The target was a CoA-binding protein from Candidatus Thermoplasmatota, or possibly one domain of it.

Target sequence: MALITQPQQVRRIAREAEVVAVVGMSLNRERSSYNIADRVRGLYRMYYVNPVYAGEEVRGETILSSLREVPEHIDIVDVFRNPRHVAPIMEEAVAVGGDVVWLQPGSESPEVIDAYRDKIDIIAHACLGVVVAGLS

Starting nanobody (VHH) binder, numbered sequentially along the chain: QVQLQESGGGLVQAGGSLRLSCAASGNIENFYRMGWYRQAPGKEREFVAAITLTGRTRYADSVKGRFTISRDNAKNTVYLQMNSLKPEDTAVYYCASGKRIYWGQGTQVTVSS

Modelled complex:
Amino acid sequence: MALITQPQQVRRIAREAEVVAVVGMSLNRERSSYNIADRVRGLYRMYYVNPVYAGEEVRGETILSSLREVPEHIDIVDVFRNPRHVAPIMEEAVAVGGDVVWLQPGSESPEVIDAYRDKIDIIAHACLGVVVAGLS
Amino acid sequence: QVQLQESGGGLVQAGGSLRLSCAASGNIENFYRMGWYRQAPGKEREFVAAITLTGRTRYADSVKGRFTISRDNAKNTVYLQMNSLKPEDTAVYYCASGKRIYWGQGTQVTVSS
């Protein structure tokens, strides 16, 4: 397990993934989480996790209350949360056996990264939407 | 362009062990995730084990504690150590990569009772 920083490895992970769970999904169309999820949804099987909006729908999919409710293996846990709320998300991602946690810009915490980099692979300081755009 | 070649299958008695290998060629870049699947006669292909480039492993419940997946990134090779084999493990074992787009030809494992 590691913090993954090499651009080639970051692109490989984005290219190979099939299932993405977005944590901290906003229903506000002006928020980056909404726009990035919209940009990539045709490339992945998407799950949306946000306890605040659990039970509501986005793009015909029910928003889940936690990663534990995702019914299949998660390749990327895509995080849009204030850094002070990220540690519980890391615990859930480890518990469900997700491959990689992708901390979107604004969600990074050096302390959280250091605490979890030996337990699960982490991508930070990169935007999934930008990386995916560069693949095509 | 990518080729996956499995080896190490064979006939073994129940309780025995086998080690499968999967060599990837045609690209010097390692896949992030490699895995093993199996298909018994008349059944659908099922997941067995997976390993990431950094060593994180995942197993089907039916093989946990008996099978161990590992990889040698320098050789671009993935291994499946199969211990305490049961007749129910009889199947063709396939190596697969990434989005499961690249598959090997398979190697037969037969476990006699």
């Amino acid at each position: 397990m590691a913090l993954i920083t090499q651009p080639q490895q970051v692109r490989r992970i984005a290219r190979e993934a099939e299932v993405v769970a977005v944590v901290g999904m906003s229903l506000n169309r002006e928020r980056s989480s909404y726009n990035i999820a919209d940009r990539v949804r045709g490339l992945y099987r998407m799950y949306y996790v946000n306890p605040v909006y659990a039970g509501e729908e986005v793009r015909g999919e029910t928003i889940l209350s936690s990663l534990r409710e995702v019914p299949e293996h998660i390749d990327i846990v895509d995080v849009f949360r204030n850094p002070r709320h990220v540690a519980p998300i890391m615990e859930e991602a480890v518990a469900v056996g997700g491959d990689v946690v992708w901390l979107q810009p604004g969600s990074e915490s050096p302390e959280v990264i250091d605490a979890y980099r030996d337990k699960i692979d982490i991508i930070a300081h990169a935007c999934l939407g930008v990386v995916v755009a560069g693949l095509s | 362009q990518v080729q996956l070649q499995e080896s190490g299958g064979g006939l073994v008695q129940a309780g025995g062990s086998l080690r499968l290998s999967c060599a990837a060629s045609g690209n010097i870049e390692n896949f992030y995730r490699m895995g093993w699947y199996r298909q018994a006669p008349g059944k659908e292909r099922e997941f067995v084990a997976a390993i990431t480039l950094t060593g994180r492993t995942r197993y089907a419940d039916s093989v946990k504690g008996r099978f161990t997946i590992s990889r040698d990134n320098a050789k671009n090779t993935v291994y499946l150590q199969m211990n305490s084999l049961k007749p129910e493990d009889t199947a063709v074992y396939y190596c697969a990569s990434g989005k499961r787009i690249y598959w090997g030809q398979g190697t037969q494992v037969t476990v006699s009772s």

All structures and binding outcomes described here were computed, and none was measured.

The first step replaced T with S at position 54, in the binder's CDR2, and was predicted to disfavor binding. The original T54 had hydrogen-bonded to target D121 and rested against it. Serine kept the bond but lay against target M1 instead, while binder Y32 closed in on D121. Losing threonine's methyl group may have loosened the local fit. The starting design remained the current lead.

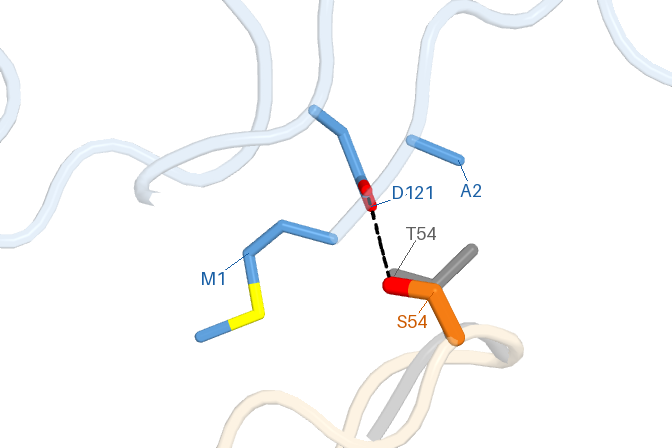
T to S at binder position 54, with the old side chain in gray, the new one in orange, and target M1, A2 and D121 in blue. Throughout, dashed lines are the polar contacts of just the one model drawn; a bond that most other predictions lack is treated as absent in the text.

Replacing R with H at position 58, also in CDR2, appeared in the model to impair binding. Arginine had both lain against target H73 and hydrogen-bonded to it, whereas the shorter histidine kept only the packing. Binder R33 picked up a bond to H73, but binder K99 lost touch with target E18. These shifts seemed a poor exchange in this setting, and R58 stayed.

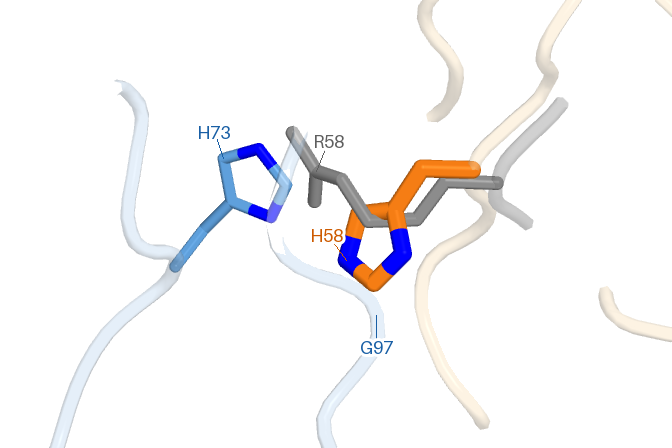
R to H at binder position 58, with target H73 and G97.

The next step tested R to M at position 58, and the predicted verdict was a loss. Methionine, long but nonpolar, only grazed target H73, G97 and D99, and binder R56 lost its hydrogen bond to the backbone of target K119. Binder R33 gained contact with target H73, and binder L53 with target Q9, apparently without making up the difference. The current lead was unchanged.

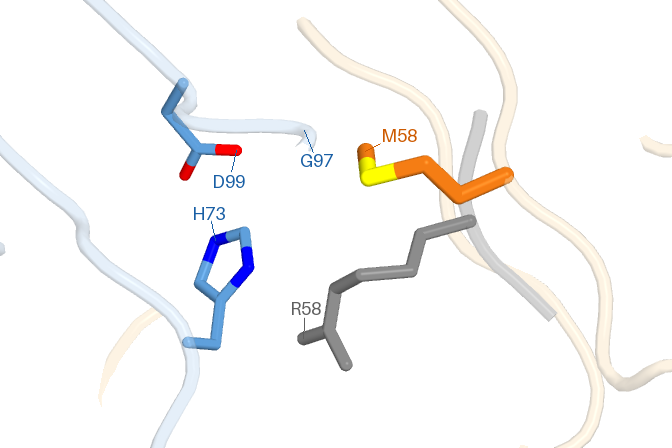
R to M at binder position 58, with target H73, G97 and D99.

According to the prediction, N to E at position 30 together with Y to I at position 32 made the binder far worse at holding the target. In CDR1, N30 had made a backbone hydrogen bond to target R12. Binder Y32 had nestled against target R12, I13 and V100 while hydrogen-bonding to E16, D99 and D121. The variant could not be placed reliably on the target, so neither replacement could be singled out, and both were discarded.

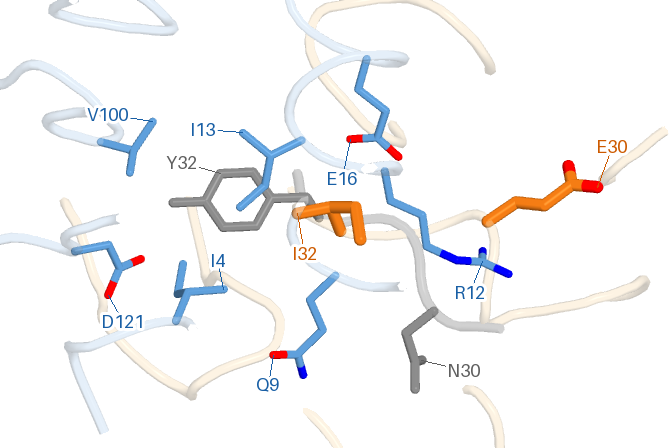
N to E at binder position 30 and Y to I at position 32, with target residues including R12, I13, E16, V100 and D121.

On its own, Y to R at position 32 was predicted to disfavor binding strongly, and again no dependable complex emerged. Tyrosine had offered a flat ring to the nonpolar target residues I13 and V100 and a hydroxyl for polar partners. Arginine would put a positive charge in that partly greasy site, near target R12, which plausibly added to the cost of losing the ring. Y32 was retained.

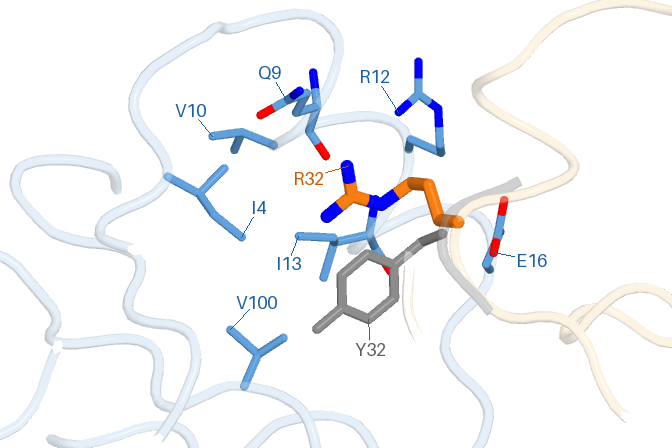
Y to R at binder position 32, laid onto the earlier design's pose, with target residues including R12, I13, E16 and V100.

Replacing R with K at position 33, in CDR1, appeared to improve predicted binding. Like arginine, lysine formed salt bridges with target D75 and D99 and a backbone hydrogen bond to target E16. The unchanged contacts did not explain the gain, although the compact amino group may have fitted the acidic pair more easily. The K33 variant became the current lead.

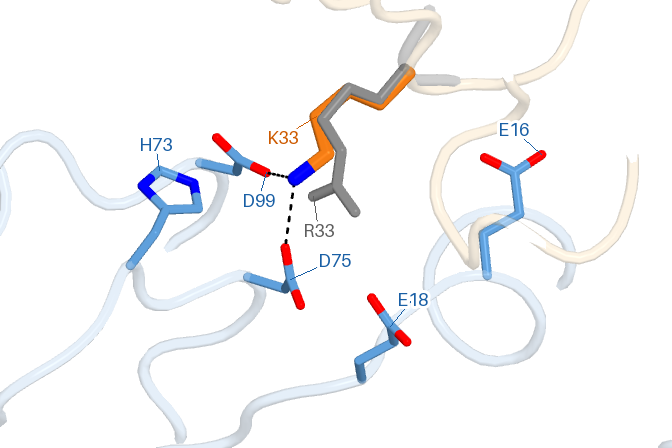
R to K at binder position 33, with target E16, E18, H73, D75 and D99.

The next step combined R to N at position 56 with R to H at position 58, and the predicted verdict was a gain. Binder R56 had stretched across target M1, G97 and I120 and bonded to the backbone of G98, whereas asparagine touched only M1. Binder H58 this time preserved both the packing and the hydrogen bond with target H73. Since histidine had fared worse earlier, its value seemed to depend on its surroundings, though neither replacement could be credited alone. Both entered the current lead.

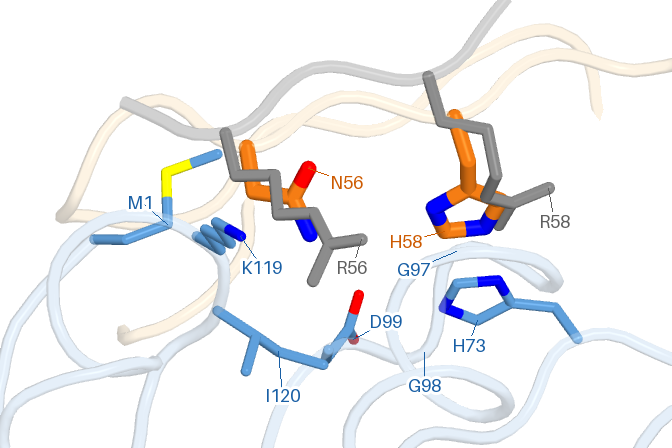
R to N at binder position 56 and R to H at position 58, with target residues including M1, H73, G97, G98 and I120.

According to the prediction, K to P at position 33 left the binder far worse at holding the target, with no trustworthy bound arrangement. Proline has no charge to offer target D75 and D99. It also lacks an amide hydrogen and constrains the main chain, which probably endangered the backbone bond to target E16. K33 stayed.

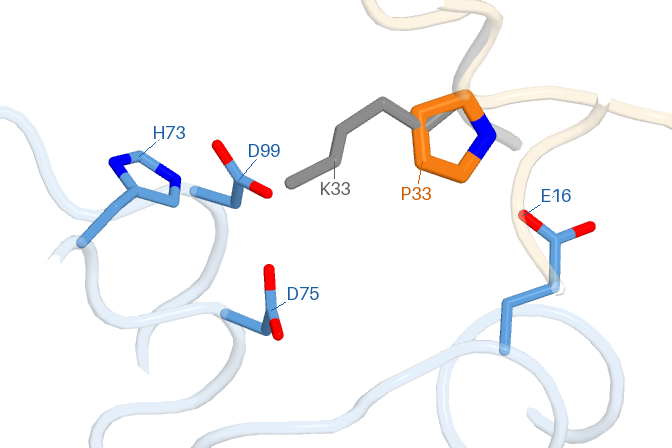
K to P at binder position 33, laid onto the earlier design's pose, with target E16, H73, D75 and D99.

Together, E to D at position 29 and N to D at position 56 were predicted to disfavor binding strongly. Binder E29 had by then only brushed target Q9 and R12, and D29 found a hydrogen bond to target Q8. Binder D56 touched target M1 as asparagine had. Elsewhere, some packing was gained and a bond from binder N30 to target R12 was lost. A new negative charge near target D99 was a possible cause, but its effect was not isolated. Neither replacement was kept.

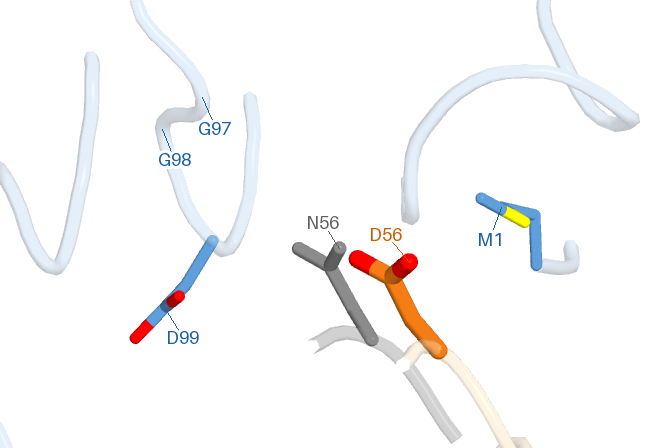
N to D at binder position 56, with target M1, G97, G98 and D99.

Replacing T with Y at position 52, in CDR2, appeared in the model to impair binding severely. Threonine had sat at the edge of contact with target D99 and D121, and tyrosine both pressed against D99 and hydrogen-bonded to it. However, binder Y32 lost its contact with target V100, binder H58 its packing against target H73, and binder N30 a bond to target R12. The large ring probably won its own contacts by displacing its neighbors. T52 was retained.

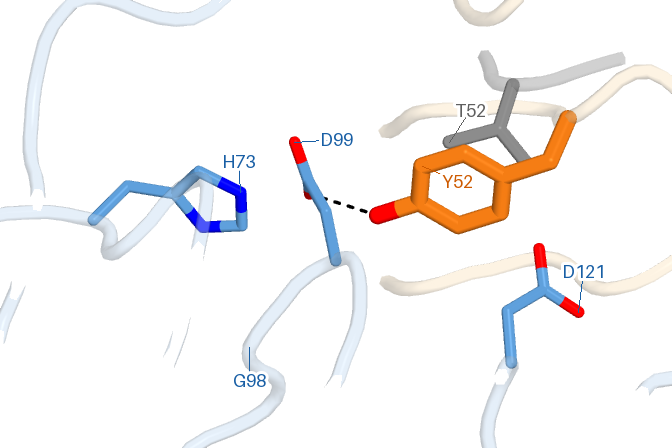
T to Y at binder position 52, with target H73, G98, D99 and D121.

The next step tested Y to I at position 32 with K to I at position 33, and the predicted verdict was a large loss. No binding geometry could be assigned with confidence. Isoleucine could supply neither the side-chain hydrogen bond from Y32 to target D121 nor the salt bridges from K33 to target D75 and D99. Either omission might have been enough, and the current lead stood.

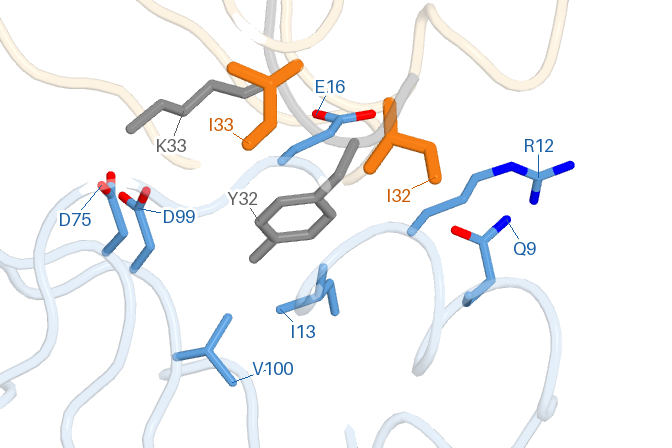
Y to I at binder position 32 and K to I at position 33, laid onto the earlier design's pose, with target residues including I13, E16, D75, D99 and V100.

According to the prediction, K to W at position 99, in CDR3, made the binder far worse at holding the target. Tryptophan lay against target E16 and E18, as lysine had, and added a hydrogen bond to E18, while binder N30 lost a bond to target R12. These contacts hardly explained so large a drop. A bulky neutral ring may simply have suited the glutamates less than a flexible positive chain did. K99 stayed.

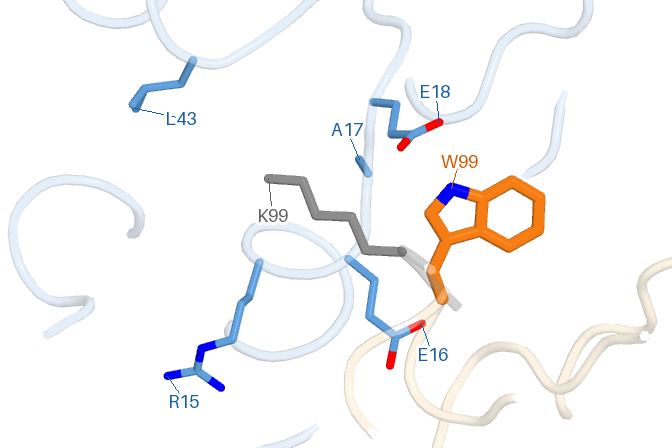
K to W at binder position 99, with target R15, E16, A17, E18 and L43.

Y to M at position 32 was predicted to disfavor binding strongly, leaving the binder's placement uncertain. Methionine could in principle cover target I13 and V100, but it had neither a rigid ring nor a hydroxyl for target D121. Alongside the arginine result, this suggested that the site needed tyrosine's combination of shape and polarity. Y32 was again retained.

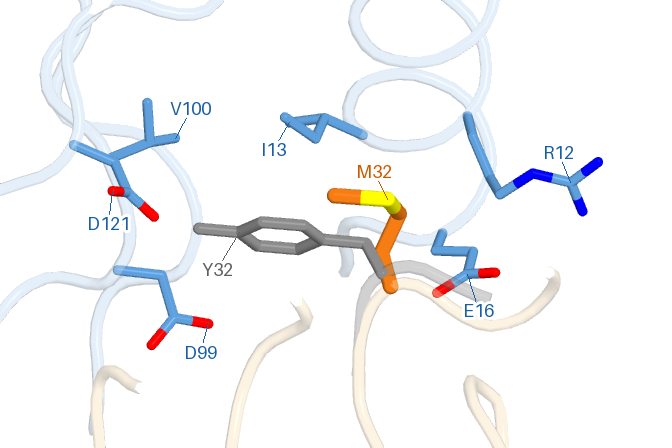
Y to M at binder position 32, with target R12, I13, E16, D99, V100 and D121.

Replacing H with L at position 58 and R with N at position 100 appeared to impair predicted binding severely. Leucine still rested against target H73 but could not hydrogen-bond to it. In CDR3, asparagine scarcely reached target E18, where arginine had formed a salt bridge. Each replacement thus removed a polar interaction, and their shares of the loss could not be separated. Both were discarded.

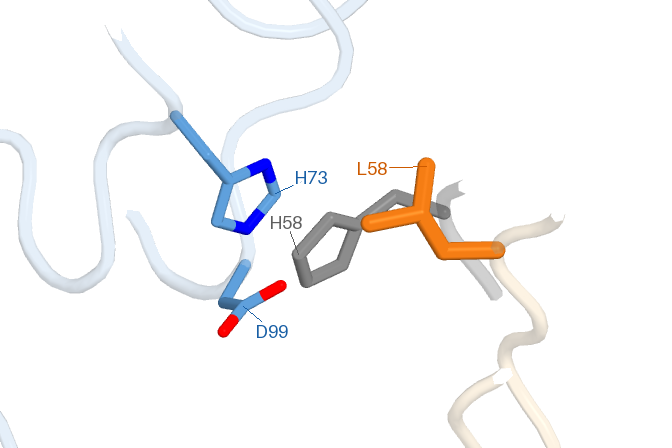
H to L at binder position 58, with target H73 and D99.

The next step made K to R replacements at positions 33 and 99, and the predicted verdict was neutral. Binder R33 preserved the salt bridges to target D75 and D99 and added further contact with D75. Binder R99 formed salt bridges with target E18 and D75, but left E16 and approached the like charge of target R45. Gains and costs may have cancelled, and the current lead kept both lysines.

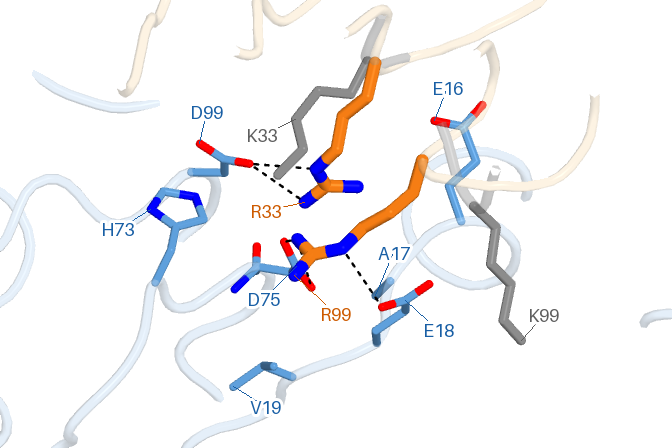
K to R at binder positions 33 and 99, with target residues including E16, E18, D75 and D99.

According to the prediction, T to S at position 54 with R to H at position 100 made the binder better at holding the target. Serine again kept the hydrogen bond to target D121 and leaned toward M1. Histidine gave up the salt bridge, barely reaching target E18, and binder N30 lost a bond to target R12. Meanwhile, binder N56 gained hydrogen bonds to target D99 and the backbone of G97. Serine had been unfavorable beside R56, so it may have worked better beside N56, but the replacements were not separated here. Both were carried forward.

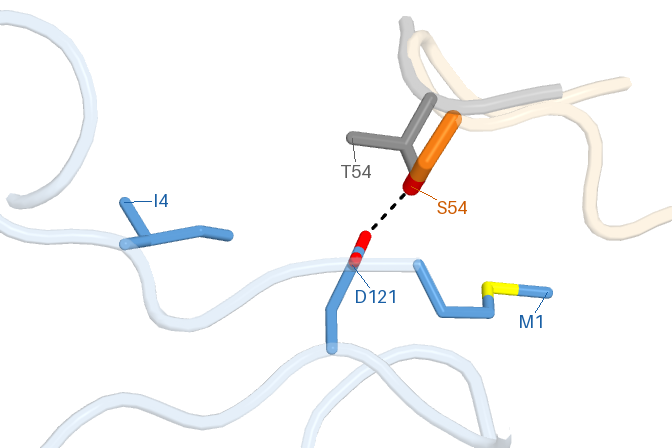
T to S at binder position 54, with target M1, I4 and D121.

This variant, carrying K33, S54, N56, H58 and H100, was the best overall. It had a confidently modelled interface and was predicted to bind far better than the starting design.

Final sequence: QVQLQESGGGLVQAGGSLRLSCAASGNIENFYKMGWYRQAPGKEREFVAAITLSGNTHYADSVKGRFTISRDNAKNTVYLQMNSLKPEDTAVYYCASGKHIYWGQGTQVTVSS

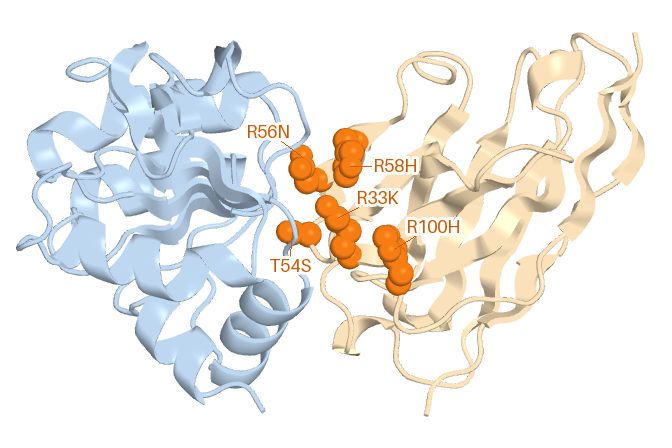
The whole final complex, with the target in pale blue, the binder in pale orange, and the side chains that differ from the start as orange spheres.

The predictions favored an interface anchored by binder positions 32 and 33. Position 32 called for tyrosine, covering target I13 and V100 and hydrogen-bonding to D121, and every variant without it lost a reliable placement. Position 33 called for a positive charge facing target D75 and D99, with lysine preferred in the direct comparison. The backbone at both positions bonded to target E16, and that of binder N30 to target R12.

In CDR2, the predictions favored modest polar side chains in combination: T52 against target D99, S54 bonded to D121, N56 bonded to G97 and D99, and H58 against H73. In CDR3, they favored a flexible positive residue at position 99, beside target E16 and E18, whereas the salt bridge from position 100 proved dispensable in the best design. They argued against proline at 33, large aromatic rings at 52 or 99 and, less certainly, aliphatic side chains at 58 or an acid at 56. Extra contacts at a single position were no guarantee of better predicted binding.